Sequence changes in a nanobody against a Faecalibacterium JAB domain protein

The starting design was a 114-residue nanobody (VHH), modelled against a JAB domain-containing protein from Faecalibacterium. It sat on the target mainly through CDR1, CDR2 and neighbouring framework. All structures and binding effects here came from computation, not experiment.

Target sequence: MLITESLYNLLYNLPSAPPEMGGLLGQSKNTINTIFVDSGKISFRKSCQYVPNELLLNQTISDWDAQGIIFKGIFHTHKEGHGCQCLSSADIVYIRSIMNAYVKKLYFPIVIPHTGVFPYLAVYDQLSGLSITPEELNLTL

Starting design: DVQLQESGGGLVQAGGSLRLSCAASGSIDIIFAMGWWRQAPGKEREFVARIGIFGTEELADSVKGRFTISIDSAENTLALQMNRLKPEDTAVYYCFAKAGRDYWGQGTQVTVSS

This is the structural model for those sequences.
């Protein structure tokens, strides 16, 4: 996953879970350089789990499209310090609810504040189904 | 590019049901919205239903409670389940998709007899 150093620093300095938060990552000029931060649905903010504001995220994707910004990923935060760098079973269920024959390729980075960003690539293929693989993070100016 | 193909249209009596399907093909990584519009003779094309990536559904007030939009995971198609059909639902139904630009199907005729 290729992102700008400025976006990496923004992600690195997000608030620690709990509550988990998340949002959208957007691409322009062949680099992921745009973020939309979503604090999640209020009723779930005290949990360890990010629950997205779906209407707000769909509106943001549409607004980005009108500006030439390509939607590329959905991030969420895990707990600072000993937070898991892995996707939980709930994270996998959520990714499966998003990915299909019309949403074929997305990044799902885990952000652990003050530790790092751990990208996962989800790819849907009609023959082989959904694959989710860890990817390297690459920074650019 | 995205190519859209509708199916499932036809003639049905009032109170009946139809299921429309739309298959999308092409080399696009993400279609972030899909849906249905309809056009009756002599009228402007009107919105029917839309579904976004996060499963958010929007239906026109005239079809709420009667129509359901979904992604059919078994067929990998967009589906519109139309129940309690009325003569005023008679129209050509067009599939649409948003993926950097708008894409439209050729349409399928739905005719509801009284």

Numbering is sequential along each chain and follows no antibody scheme. In CDR2, binder F54 lay among the target's E54, L57, N58, I61, I74 and I98, with binder I53 and T56 alongside. In CDR1, D29 and I31 formed backbone hydrogen bonds with target K104 and Y102 respectively, while binder I30 and F32 added packing. Framework residues A24, M34, I71 and N76 gathered around target Y102. CDR3 offered a backbone hydrogen bond from G100 to target D65. Each design below was made from, and compared with, the best one so far, called the working design.

1. I28T changed a CDR1 isoleucine that only grazed target K104. The variant was predicted to bind about as tightly as the starting design and was not kept. Threonine grazed K104 too, suggesting that a residue this peripheral could turn polar at little cost.

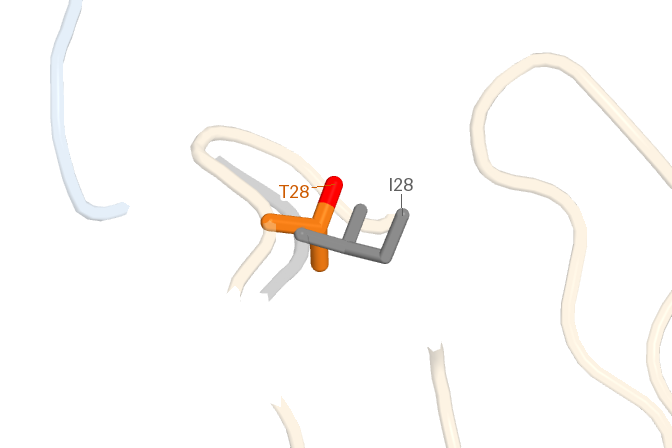
I28T, with the old side chain gray and the new one orange; target residues, blue in the close-ups, were too distant to draw here. Throughout, dashed lines are the polar contacts of just the one model drawn; the text follows the consensus of the predictions, so the two can differ.

2. D29G removed the side chain of a CDR1 residue that paired its backbone with target K104 and rested against K105. The model indicated impaired binding. Both contacts disappeared, and glycine merely brushed target Y102. Its flexibility and missing side chain probably loosened this stretch of the loop.

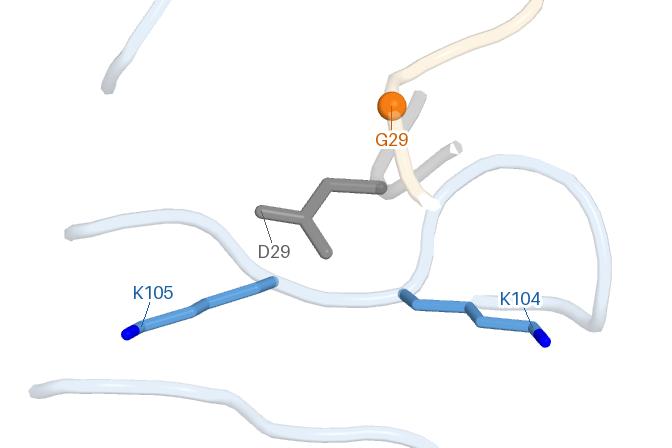
D29G beside target K104 and K105.

3. I31V shortened a CDR1 residue that met target Y102 through packing and a backbone hydrogen bond. Predicted binding stayed roughly flat, and the change was set aside. Valine kept both interactions, so isoleucine's extra carbon appeared dispensable.

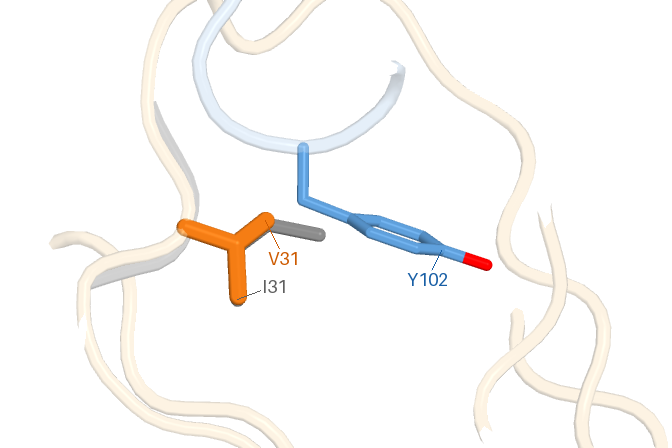
I31V beside target Y102.

4. D29Q+I30F+I31V altered the CDR1 stretch in which D29 met target K104 and K105, I30 met target F71 and L106, and I31 met target Y102. Computed binding was greatly diminished. Glutamine lost the backbone pairing, and phenylalanine lay against target K72, K105 and L106 but not F71. Binder G100 lost its bond to target D65, although binder K98 gained a salt bridge there. The bulky ring may have displaced the loop, but its effect was not isolated.

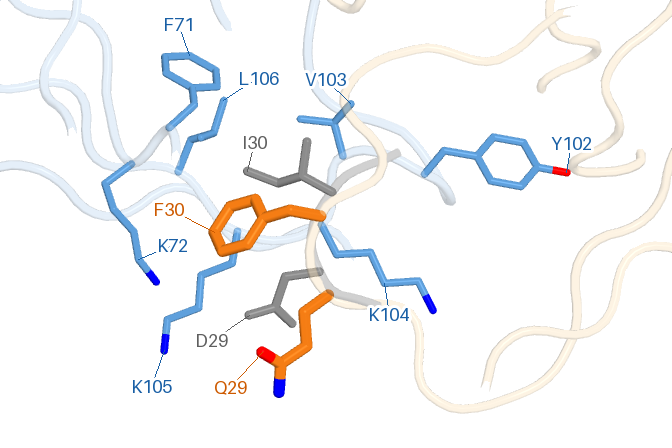
I30F and D29Q with target F71, K72 and Y102 through L106.

5. F54Q put an amide in place of the CDR2 ring that lay among target E54, L57, N58, I61, I74 and I98. Predicted affinity decreased sharply. The variant could not be placed reliably on the target, leaving no contacts to interpret. A polar side chain was probably a poor match for the leucine and isoleucines lining this site.

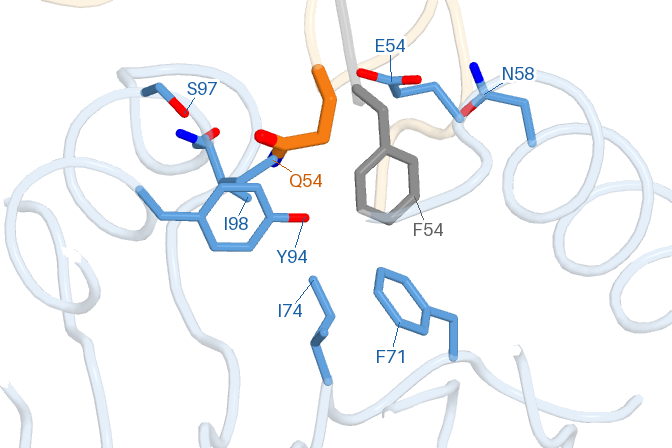
F54Q laid onto the earlier design's pose, with target residues including E54, N58, I74 and I98.

6. I30L+I31V+G100Y changed the CDR1 isoleucines touching target F71, L106 and Y102, along with the CDR3 glycine bonded to target D65. The modelled complex bound less tightly than the working design. Leucine kept target F71 but traded L106 for V103, and valine behaved like its predecessor. Tyrosine lost the D65 bond, while binder K98 formed a salt bridge to that residue. Since I31V alone had been neutral, the cost probably came from position 30, position 100 or both.

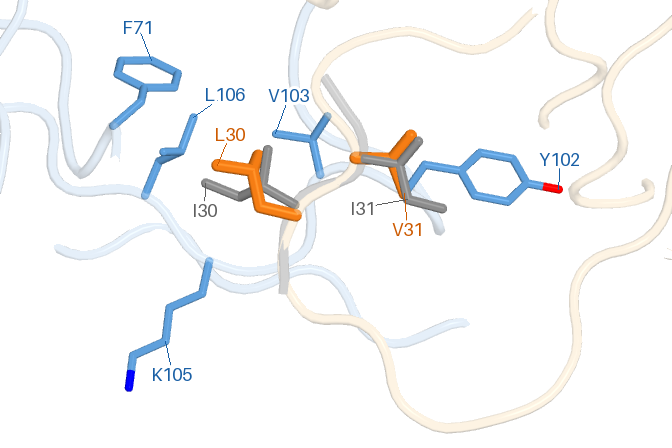
I30L and I31V with target F71, Y102, V103, K105 and L106.

7. F54T placed a small, branched residue where the ring had reached target L57, I61, I74 and I98 as well as E54 and N58. The prediction was for impaired binding. Threonine touched target E54 and hydrogen-bonded to N58, but the hydrophobic contacts were gone. Binder I30 also left target F71, and binder I53 left target I98. A hydrogen bond apparently could not replace the ring's packing.

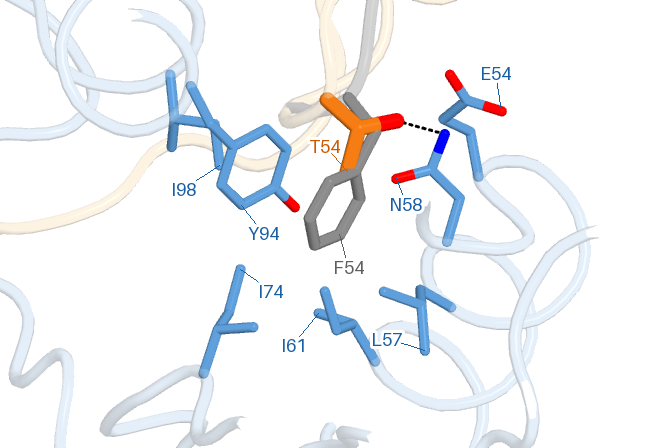
F54T among target E54, L57, N58, I61, I74, Y94 and I98.

8. F54D exchanged the same ring, with its largely hydrophobic contacts, for a short acid. Predicted binding went down steeply, and no dependable binding arrangement emerged. Burying a negative charge is costly, and nearby target E54 may have added repulsion.

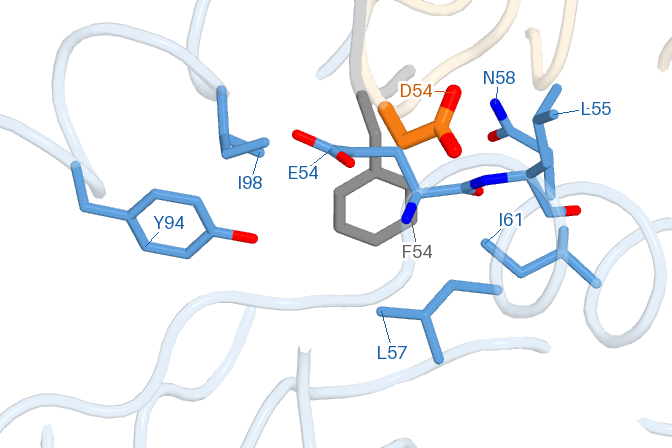
F54D laid onto the earlier design's pose, with target residues including E54, L57, I61 and I98.

9. G55R added a long, basic side chain at a CDR2 position with no lasting target contact. Computed binding was enhanced, and this became the working design. Arginine lightly touched target S97, I98, M99 and N100, and binder F54 gained target L24, although binder I30 lost target F71 and binder T56 lost its bond to target N58. Arginine may have suited the exposed backbone carbonyls where the target helix ended, but such light contacts only partly explained the gain.

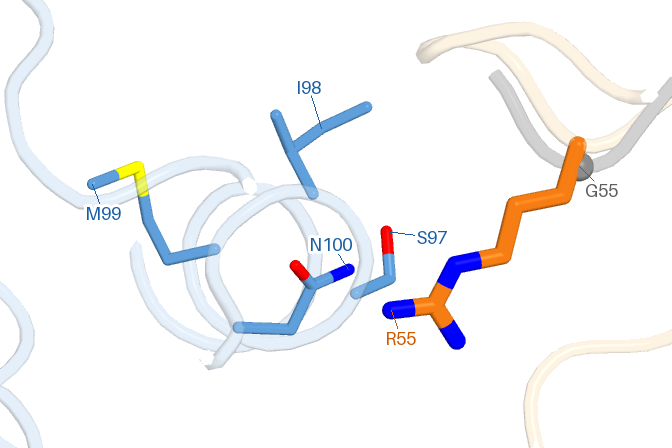
G55R beside target S97, I98, M99 and N100.

10. F54L+R55K+T56Q changed the buried CDR2 ring, the arginine near target S97 to N100, and a threonine now only skimming target E54 and N58. Predicted affinity decreased relative to the working design. Leucine retained part of the site but lost target L24, I61 and I74. Lysine made only glancing contacts, and glutamine rested on target E54 and L55. Underfilling at position 54 would fit the earlier replacements there, though the other changes could have contributed.

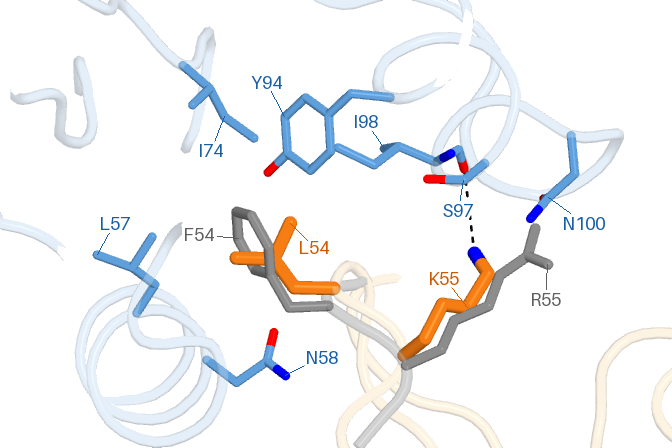
F54L and R55K with target residues including L57, N58, I74, I98 and N100.

11. I30W+F32N+R101F altered I30, which touched target L106; F32, which lay on target I61 and D65; and CDR3's R101, which had no stable contact. The variant was predicted to bind less tightly. Tryptophan spread over target I70, K72 and K105 to Y107, asparagine hydrogen-bonded to target D65, and binder F101 stayed uninvolved. Binder D29 and I31 both lost their backbone pairing, suggesting that room for the large ring came at the expense of CDR1's alignment.

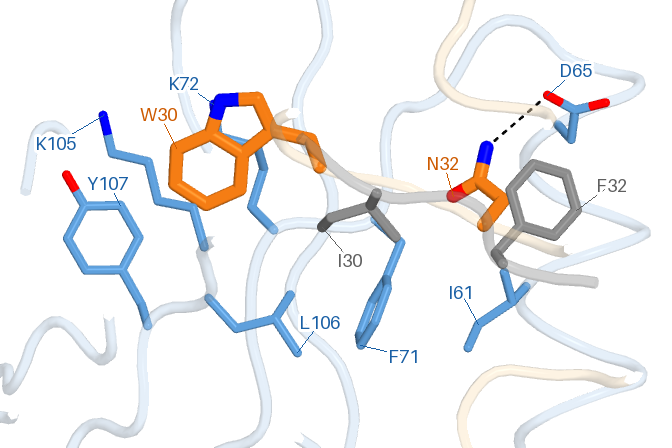
I30W and F32N with target I61, D65, F71, K72 and K105 through Y107.

12. I53V trimmed a CDR2 residue that contacted target I61, F71, I98 and V103 and bonded through its backbone to N58. The model indicated improved binding, and I53V joined G55R in the working design. Valine kept target N58, I61 and F71 but gave up I98 and V103. Binder F32 gained target S62, and binder T56 hydrogen-bonded to target E54. The smaller residue may have let its neighbours settle more favorably.

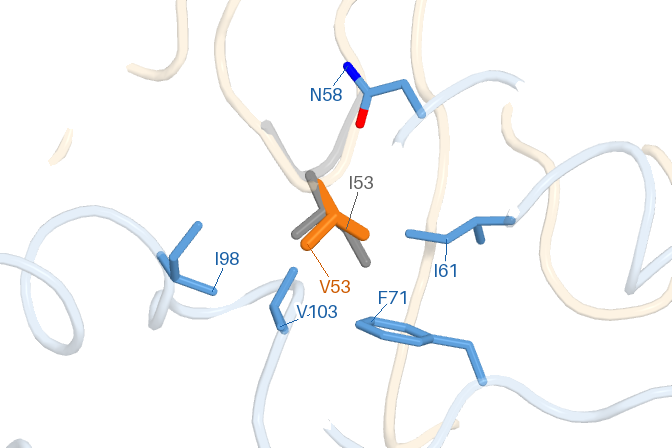
I53V among target N58, I61, F71, I98 and V103.

13. D29W+F32M+T56P replaced the aspartate beside target K104 and K105, the ring on target I61, S62 and D65, and the threonine meeting target E54 and L55. Predicted binding went down. Tryptophan kept the backbone pairing, but methionine lost S62 and proline lost the E54 hydrogen bond. Binder R55 also lost a bond it had by then formed with the backbone of target S97. Proline may have distorted CDR2, though it was never tested alone.

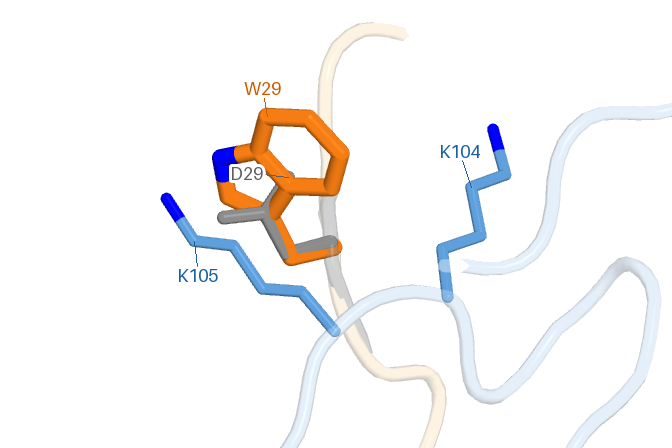
D29W beside target K104 and K105.

14. I30V shortened the CDR1 residue resting on target L106. Computed binding was essentially preserved, so the working design kept isoleucine. Valine touched both target V103 and L106, and binder D29 gained a backbone bond with target K105. A compact, beta-branched residue seemed sufficient, although the added contacts brought no clear benefit.

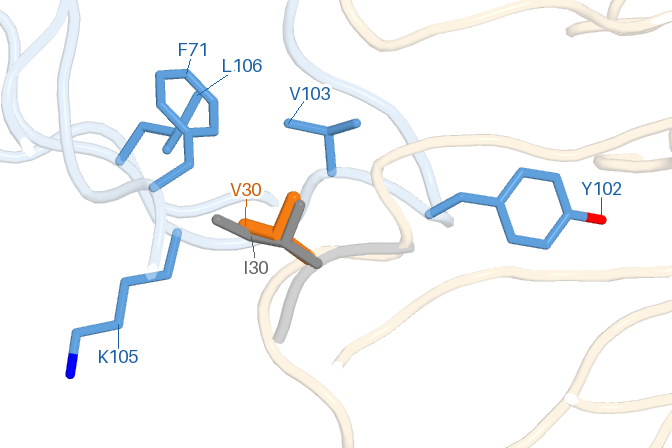
I30V with target F71, Y102, V103, K105 and L106.

15. D29N+R55Y+E58D changed the aspartate paired with target K104, the arginine bonded to the backbone of target S97 and M99, and a CDR2 glutamate touching target L55. Predicted affinity decreased. Asparagine kept the old contacts, while tyrosine lay on target S97 and bonded to N100 and the backbone of I98. The shorter binder D58 lost touch with the target, and binder T56 lost its bond to target E54. Losing arginine's interactions or glutamate's reach could each have mattered.

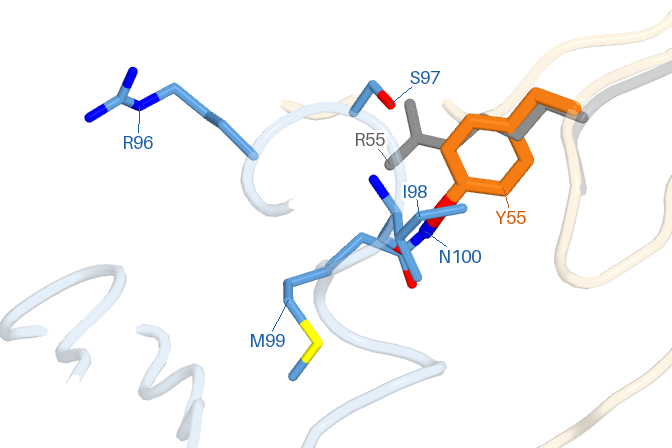
R55Y beside target R96 through N100.

16. I30R introduced a long, charged residue at the CDR1 position contacting target L106. The modelled complex bound less tightly than the working design. Arginine lay against target I70 instead. Binder D29 lost its packing with target K105, and binder F32 shifted from target S62 and D65 toward F71. Arginine was probably ill suited to a hydrophobic patch bordered by lysines.

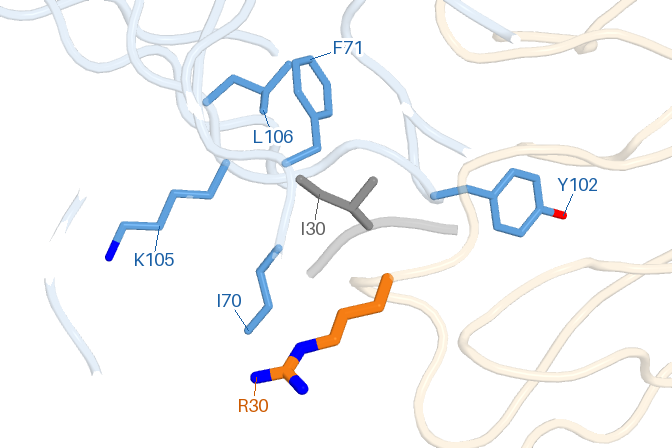
I30R with target I70, F71, Y102, K105 and L106.

17. I30V+A33V+G52D changed the isoleucine on target L106, a CDR1 alanine without lasting target contact, and a CDR2 glycine that just reached target N58. The model indicated improved binding, and all three changes were kept. Binder V30 contacted target F71, V103 and L106, binder D52 rested against target N58, and binder V33 remained off the interface. Binder D29 gained a salt bridge to target K72 and a backbone bond with K105, while CDR2 gave up some contacts, including T56's bond to target E54. Because I30V alone had been neutral, the gain probably needed A33V, G52D or the combination, perhaps through loop shape.

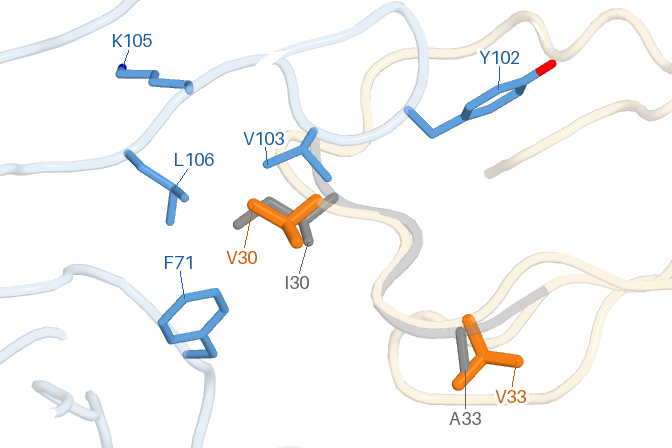
I30V and A33V with target F71, Y102, V103, K105 and L106.

The best design overall was design 17, carrying I30V+A33V+G52D+I53V+G55R. It was predicted to bind far better than the starting design, and its interface was modelled with confidence.

Final design: DVQLQESGGGLVQAGGSLRLSCAASGSIDVIFVMGWWRQAPGKEREFVARIDVFRTEELADSVKGRFTISIDSAENTLALQMNRLKPEDTAVYYCFAKAGRDYWGQGTQVTVSS

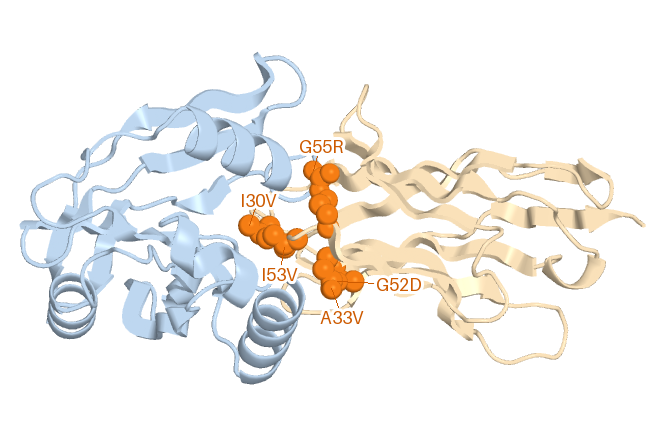
The final complex, with the target pale blue, the binder pale orange and the side chains that differ from the start as orange spheres.

The predictions most clearly favored phenylalanine at binder position 54, filling the site lined by target L24, L57, I61, I74 and I98. Beside it, they preferred valine to isoleucine at 53, and arginine at 55, reaching the target backbone around S97. In CDR1 they favored a compact, beta-branched hydrophobic residue at 30, accepted isoleucine or valine at 31, and retained D29 along the target's K104 and K105 backbone and F32 on the helix bearing I61 and D65. Binder V33 and D52 were supported only in combination, and the framework contacts around target Y102 were never tested by substitution.

The predictions disfavored polar or acidic residues at binder position 54, glycine at 29 and arginine at 30. Leucine at 54 and aromatic rings at 30 also looked best avoided, though that evidence came only from combined changes. Overall, they favored keeping the hydrophobic site under CDR2 filled and CDR1's backbone paired with the target.